# Changing a minibinder at the surface of an AbiEii/AbiGii family protein

The surface this binder covered was mostly loop, bordered by helix and strand, and it mixed hydrophobic side chains with polar groups available for hydrogen bonding. It belonged to a nucleotidyl transferase of the AbiEii/AbiGii toxin family, from Actinomycetota.

Target sequence: MSDPDGPPHDLGRPIEVLDHHGLEYLMVGGVAAIGYGAERPTEDADCVVRRERANLNRLADALQELNARLRVGGMTDAEARLLPVQIDGTTLDMASMSTWMTDAGPFDVLAGLEAPDGRLVPYEELASRAMVLRGDGFVIRAASLEDIIRAKERADRGKDREALVGADNPSDQVTRRAGIRE

Starting minibinder, 66 residues: MKIYPEAVPAYIKNKPINIPVEIPAESDEKARKIMLALLRFVLKKYKEGKDVTAEDLEKVIEEAKQ

Predicted starting complex, target first:
Amino acid sequence: MSDPDGPPHDLGRPIEVLDHHGLEYLMVGGVAAIGYGAERPTEDADCVVRRERANLNRLADALQELNARLRVGGMTDAEARLLPVQIDGTTLDMASMSTWMTDAGPFDVLAGLEAPDGRLVPYEELASRAMVLRGDGFVIRAASLEDIIRAKERADRGKDREALVGADNPSDQVTRRAGIRE
Amino acid sequence: MKIYPEAVPAYIKNKPINIPVEIPAESDEKARKIMLALLRFVLKKYKEGKDVTAEDLEKVIEEAKQ
Repeated sequence: MSDPDGPPHDLGRPIEVLDHHGLEYLMVGGVAAIGYGAERPTEDADCVVRRERANLNRLADALQELNARLRVGGMTDAEARLLPVQIDGTTLDMASMSTWMTDAGPFDVLAGLEAPDGRLVPYEELASRAMVLRGDGFVIRAASLEDIIRAKERADRGKDREALVGADNPSDQVTRRAGIRE
Repeated sequence: MKIYPEAVPAYIKNKPINIPVEIPAESDEKARKIMLALLRFVLKKYKEGKDVTAEDLEKVIEEAKQ
């Protein structure tokens, strides 16, 4: 018998709910990478949403249907559930991004993806390059593979630099995408 | 130095309200650590049955920056 408190693995459920509410969004996390054929383990359902009040209201309704609560690193889910989170468009507009735990699993909302120079690329710009990806019974719009890769490289480079703390110049050259060996 | 706008959920007179804060931090990781400290403070006050003030949150931010 399944434990209703166990980790959910239904990646289609969040997409179904978001689409039901008419949300304008793009998938940008590991689900999008799997849709592009990556073999990495899936770990998240990150999205970027159009940050316009009516769309944020639709996001709030979707999050409420998914029984969302803050997902906070360093807190247990039981502790986080005690926080008096109000999920509405005003609250979502206050923060640039938010991380949630839902009945369908972790779900993160980002304000955009970082370009290599640190600029936050918003929904509208990402959407101009977005791709439609098809999976097991669902269709998603995802940020382009290039935009996703550049954002991941930017995040990894930043973390590596902080860990090295004033050592030699960080390795920030061409990534695996280009395959440069010389 | 970046400024991270966040909404801190809290109880004031038994009513849930989101308190807007601006977290000055040098990195996303530091900002998240400060946000965690704010949320733990809110939980502590909730368990004690006490209200949270914006002044309280400012003190937590200042202490967590150290």

The binder's first two strands lay against target Pro84, Val85, Gln86, Thr91 and Met94, while its first helix covered target Val72, Gly74, Met75, Glu79, Leu82 and Leu83. Every structure and binding outcome here came from computation, not measurement. Each trial altered the parent sequence, meaning the best design up to that point.

## Trial 1: A10K

Binder Ala10, on the first strand, only grazed target Pro84. Relative to the parent sequence, A10K made the predicted interaction weaker and was dropped. The variant could not be placed confidently on the target, so the cause remained unclear.

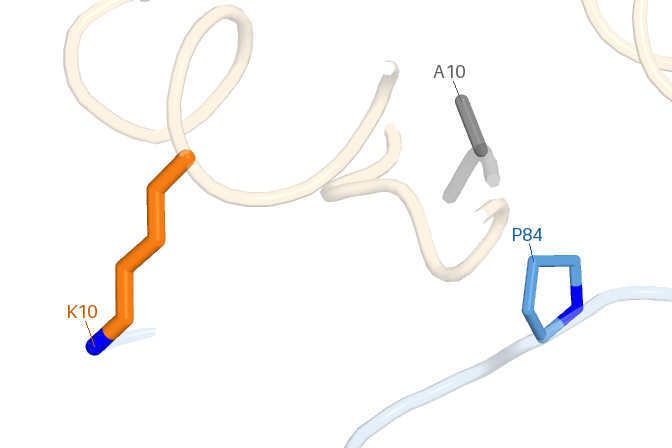
A10K is overlaid on the parent pose near target Pro84, with the old side chain gray, the new one orange and the target blue. The close-ups each come from a single predicted structure, whose polar contacts are dashed; only those that persist from model to model count as bonds in the text.

## Trial 2: P5W/P16F

Binder Pro5, on the first strand, brushed target Met94, Ala95 and Ser96, while binder Pro16, on the second, rested on target Pro84 and Gln86. P5W/P16F hurt predicted binding badly and was discarded. No reliable pose emerged. Aromatic bulk or the loss of proline's rigidity may have been responsible, at either position.

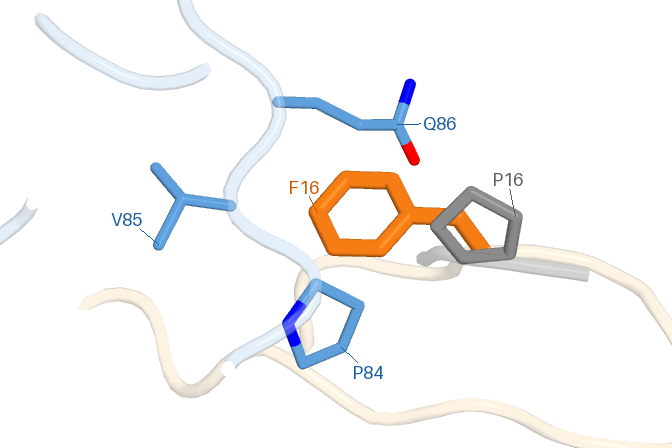
P16F is overlaid on the parent pose beside target Pro84, Val85 and Gln86.

## Trial 3: N18D

On the second strand, binder Asn18 hydrogen-bonded to target Thr91 and packed against both it and target Met94. As a variant of the parent sequence, N18D was a weaker predicted binder and was not kept. Its placement was uncertain. Aspartate is about the size of asparagine, so its charge or inability to donate a hydrogen bond was the likelier problem.

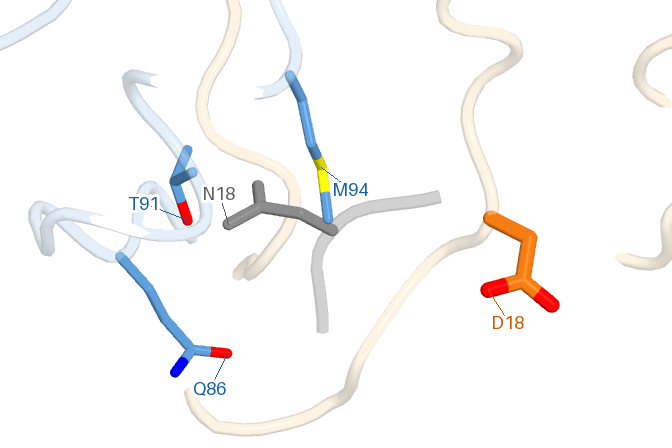
N18D is overlaid on the parent pose near target Gln86, Thr91 and Met94.

## Trial 4: P9L/P16Q

Binder Pro9, on the first strand, sat against target Pro84 and Val85, and binder Pro16 against target Pro84 and Gln86. What P9L/P16Q did to modelled binding was reduce it, so the parent sequence stayed. There was no dependable structure to inspect, though either proline's compact ring may have suited this target loop better than a flexible chain.

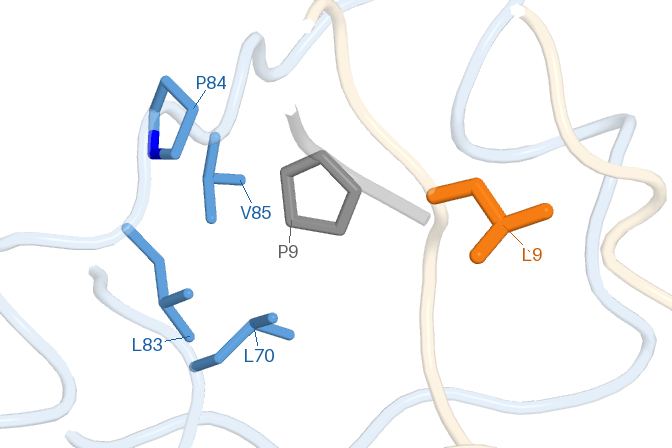
P9L is overlaid on the parent pose among target Leu70, Leu83, Pro84 and Val85.

## Trial 5: Y11F/I17F

In the binder's strands, Tyr11 leaned on target Pro84 and Ile17 lightly touched target Gln86. Compared with the parent sequence, Y11F/I17F came out about equivalent in the prediction and was not adopted. Both phenylalanines kept the old contacts, suggesting that the tyrosine hydroxyl was dispensable. Binder Pro5 and Glu6 gained hydrogen bonds to target Ser96, without evident net benefit.

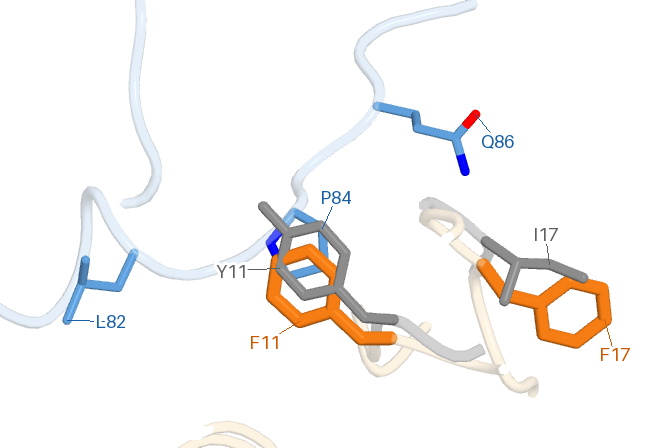
Y11F/I17F is shown with target Leu82, Pro84 and Gln86.

## Trial 6: P16S/N18Y

Binder Pro16 contacted target Pro84 and Gln86, and binder Asn18 engaged target Thr91 and Met94. Swapping in P16S/N18Y left a far weaker predicted binder, which was set aside. It had no trustworthy pose. Tyrosine may have crowded the site, or serine loosened the strand, but the trial could not separate these effects.

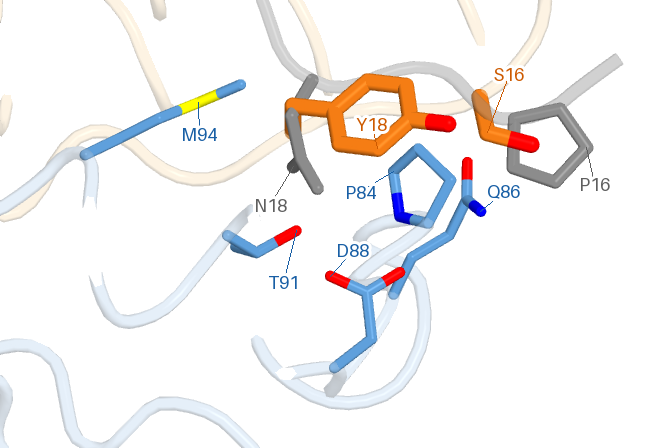
P16S/N18Y is overlaid on the parent pose near target Pro84, Gln86, Thr91 and Met94.

## Trial 7: N18H

This change put an imidazole ring in place of binder Asn18's amide, beside target Thr91 and Met94. Relative to the parent sequence, N18H weakened the computed interaction and was rejected. The binding geometry was unresolved, but the ring was plausibly too large for the space.

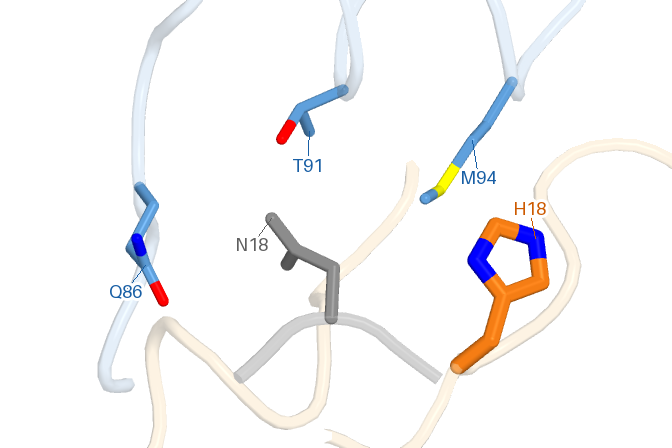
N18H is overlaid on the parent pose beside target Gln86, Thr91 and Met94.

## Trial 8: L39A

Binder Leu39, on the first helix, packed against target Val72 and Leu83. L39A did not appreciably change predicted binding, and leucine stayed. Alanine still reached both residues and also met target Met75, while binder Lys2 lost its salt bridge to target Glu114. Leucine's full length was apparently unnecessary in this design.

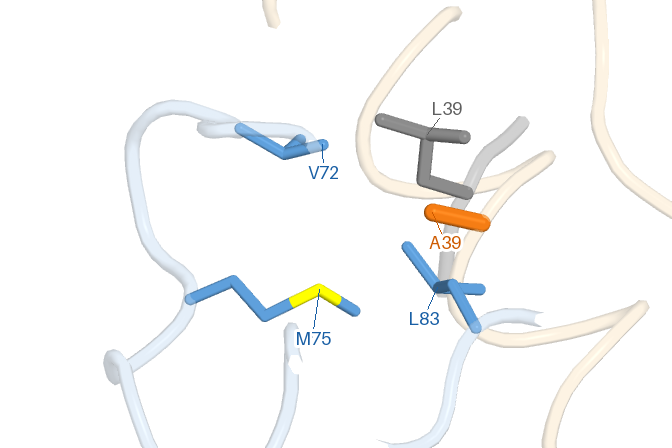
L39A is shown with target Val72, Met75 and Leu83.

## Trial 9: N18S

Here binder Asn18, hydrogen-bonded to target Thr91 and resting on target Met94, was shortened to serine. As a variant of the parent sequence, N18S was a far stronger predicted binder, and it became the new parent.

Serine kept the hydrogen bond and the packing against both residues, while binder Pro16 stopped packing against target Pro84. These contacts alone did not explain so large a gain. Taken with the aspartate, histidine and tyrosine variants, the result suggested a tight site suited to a small, neutral hydrogen-bonding group.

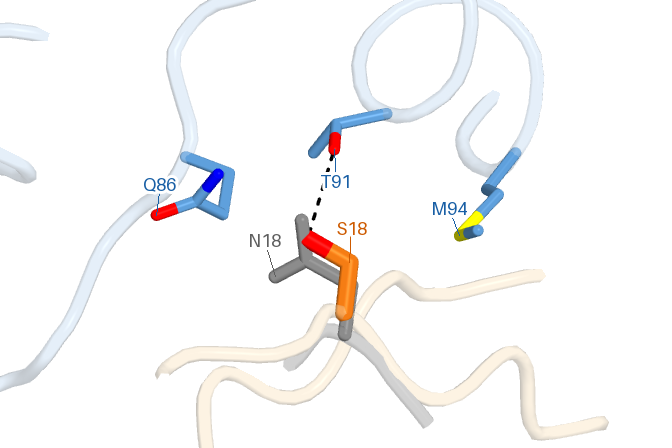
N18S is shown with target Gln86, Thr91 and Met94.

## Trial 10: L39V

In the new parent sequence, binder Leu39 still lay against target Val72 and Leu83. The effect of L39V on predicted binding was to reduce it sharply, and leucine was retained.

Valine touched the same residues plus target Met75, but the binder shifted. Its Pro9 met target Leu70, its Met35 and Leu36 met target Val72, and its Leu43 lost target Met75. Since alanine had been tolerated, albeit in an earlier parent, valine's branching next to the helix backbone was a likelier cause than its reduced size.

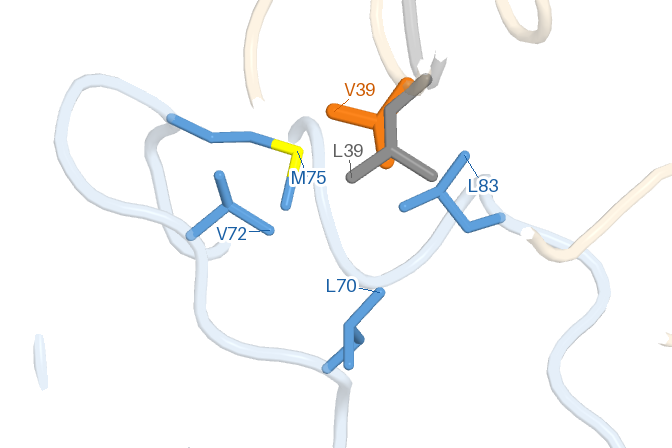
L39V is shown with target Leu70, Val72, Met75 and Leu83.

## Trial 11: E6Q/I17V

Binder Glu6, on the first strand, made only glancing contact with target Met94 and Ala95, as binder Ile17 did with target Gln86. Set against the parent sequence, E6Q/I17V came out better in predicted binding, and both changes were carried forward.

Binder Gln6 hydrogen-bonded to the backbone of target Met97, while binder Val17 just brushed target Pro84 and Gln86. An amide can donate a hydrogen bond where a carboxylate cannot, which may have helped, but neither change was tested alone.

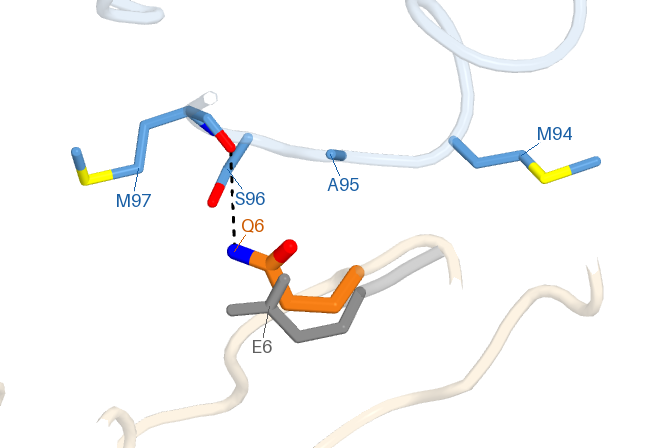
E6Q is shown with target Met94, Ala95, Ser96 and Met97.

## Trial 12: P5K

Binder Pro5 now packed against target Ser96, and their backbones were hydrogen-bonded. Swapping in P5K left an about equally good predicted binder, so proline stayed. Lysine lost the packing but kept the backbone pairing and added a hydrogen bond from its backbone to target Ser96. The main chain therefore seemed to matter more here than the ring.

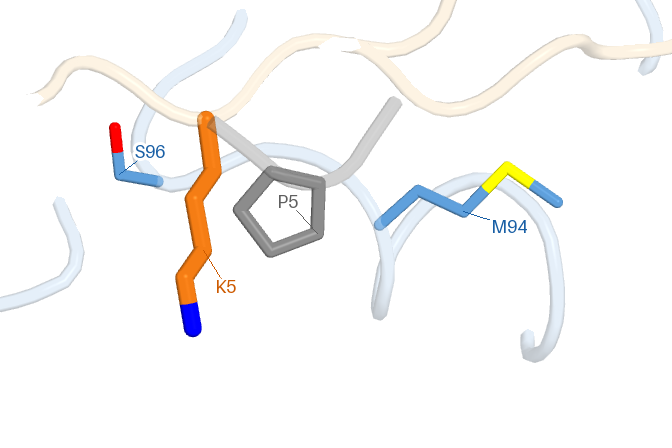
P5K is shown with target Met94 and Ser96.

## Trial 13: L39W/V42L

On the binder's first helix, Leu39 and Val42 both rested on target Leu83, the leucine also reaching target Val72. Relative to the parent sequence, L39W/V42L made the modelled interaction far weaker and was dropped. No convincing pose was found. Both changes added bulk over the same patch, so either might have overfilled it.

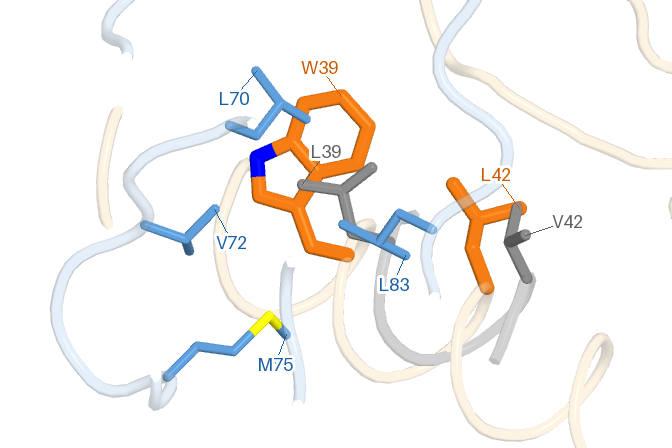
L39W/V42L is overlaid on the parent pose near target Leu70, Val72, Met75 and Leu83.

## Trial 14: E26K

Binder Glu26 sat in a loop, without persistent contact with the target. E26K left predicted binding essentially unchanged and was not kept. Lysine found no steady partner either, which probably explained why reversing the charge mattered so little.

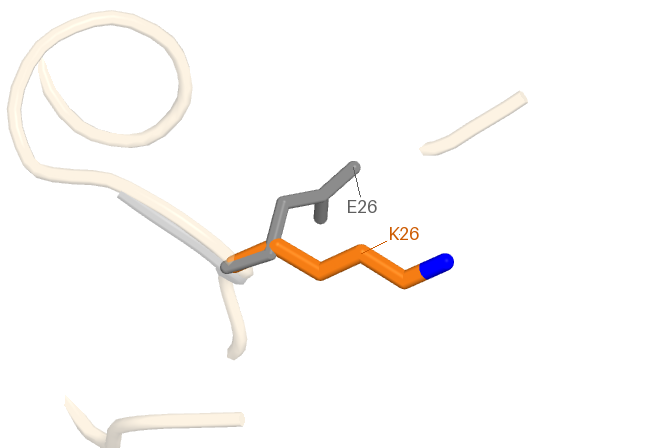
E26K is shown with the parent binder overlaid on the new pose and no target residue near enough to draw.

## Trial 15: A7Y

Binder Ala7, on the first strand, was tucked against target Met94. As a variant of the parent sequence, A7Y was a weaker predicted binder, and alanine remained. Tyrosine spread across target Thr91, Met94 and Ala95. Broader contact need not mean better fit, and the ring may have crowded the place where the binder's strands met the target.

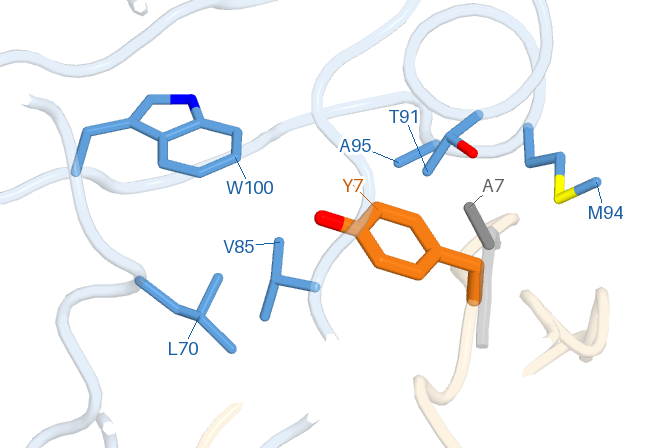
A7Y is shown among target residues including Thr91, Met94, Ala95 and Trp100.

## Trial 16: Y46V

Binder Tyr46, on the first helix, had no lasting contact with the target. What Y46V did to predicted binding was improve it, and the change joined the parent sequence.

Valine only skimmed target Leu82 and Pro84. Meanwhile, binder Pro9 and Leu43 lost their packing against target Leu83, and binder Leu36 lost target Met75. The contacts did not account for the gain, although a smaller side chain may have let the helix settle more comfortably.

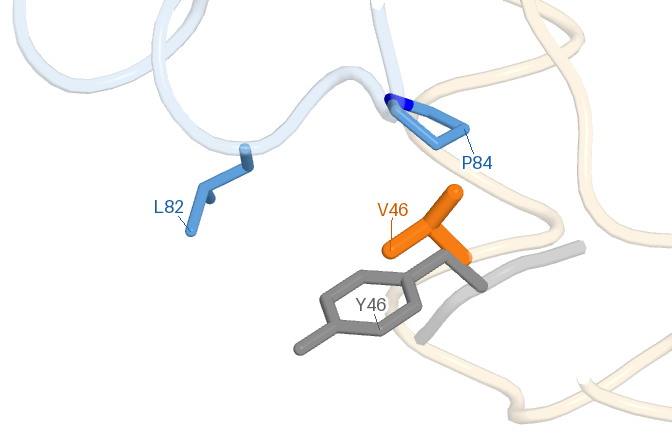
Y46V is shown with target Leu82 and Pro84.

## Trial 17: K2Y/E29D

Binder Lys2, on the first strand, formed a salt bridge with target Glu114 but lay near the like-charged target Arg154. Binder Glu29, on the first helix, similarly faced target Glu162. Against the parent sequence, K2Y/E29D was computed to be about equivalent and was not adopted.

Tyrosine packed against target Ile180, aspartate remained near target Glu162, and binder Gln6 lost its bond to target Met97. New packing and relief from repulsion at binder position 2 may have offset the lost polar contacts.

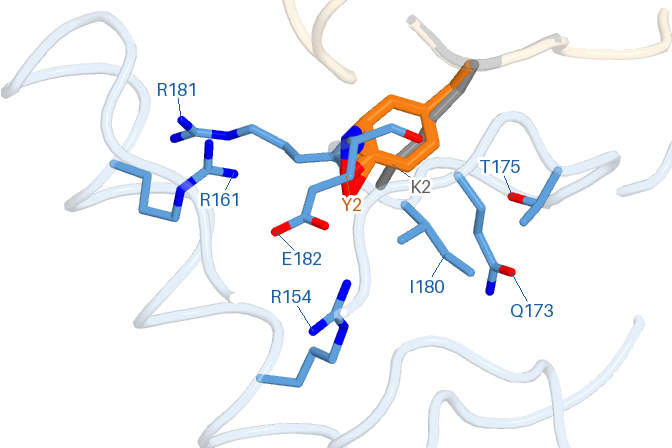
K2Y is shown near target residues including Arg154 and Ile180, with the parent binder overlaid on the new pose.

## The resulting design: E6Q/I17V/N18S/Y46V

The best design overall carried E6Q/I17V/N18S/Y46V. It was predicted to bind far better than the starting design, and its interface was modelled with confidence.

Final sequence: MKIYPQAVPAYIKNKPVSIPVEIPAESDEKARKIMLALLRFVLKKVKEGKDVTAEDLEKVIEEAKQ

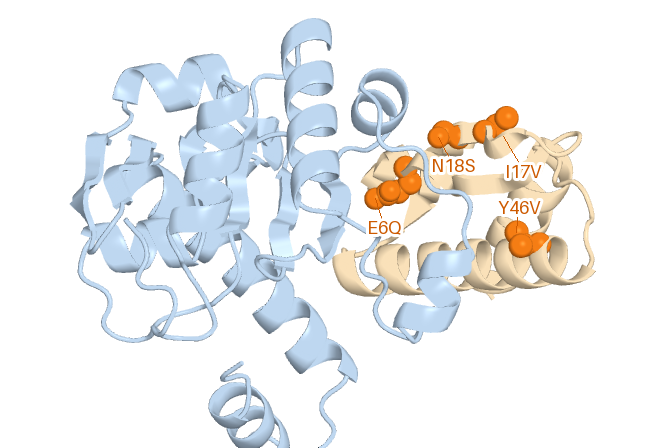
The whole final complex is shown with the target pale blue, the binder pale orange and the changed side chains as orange spheres.

## What this target wants from a binder

The predictions most clearly favored a small, neutral hydrogen-bonding side chain at binder position 18, facing target Thr91 and Met94. Nearby, they preferred alanine to tyrosine at binder position 7. Binder Pro5 paired backbones with target Ser96, a role lysine also filled, and binder Gln6, favored together with Val17, bonded to the backbone of target Met97. The rings of binder Pro9, Tyr11 and Pro16 covered target Pro84 through Gln86.

On the helix, the favored design set hydrophobic binder Leu36, Leu39, Val42 and Leu43 against the patch around target Val72, Met75 and Leu83, with binder Arg40 bonding to the backbone of target Gly74. Binder position 39 accepted leucine or alanine, and position 46 did better with valine than tyrosine.

In the binder, the predictions argued against negative charge or a ring at position 18, tyrosine at 7, lysine at 10 and valine at 39. They also disfavored enlarging positions 39 and 42 together, and every combination that replaced Pro16, although that proline was never changed alone.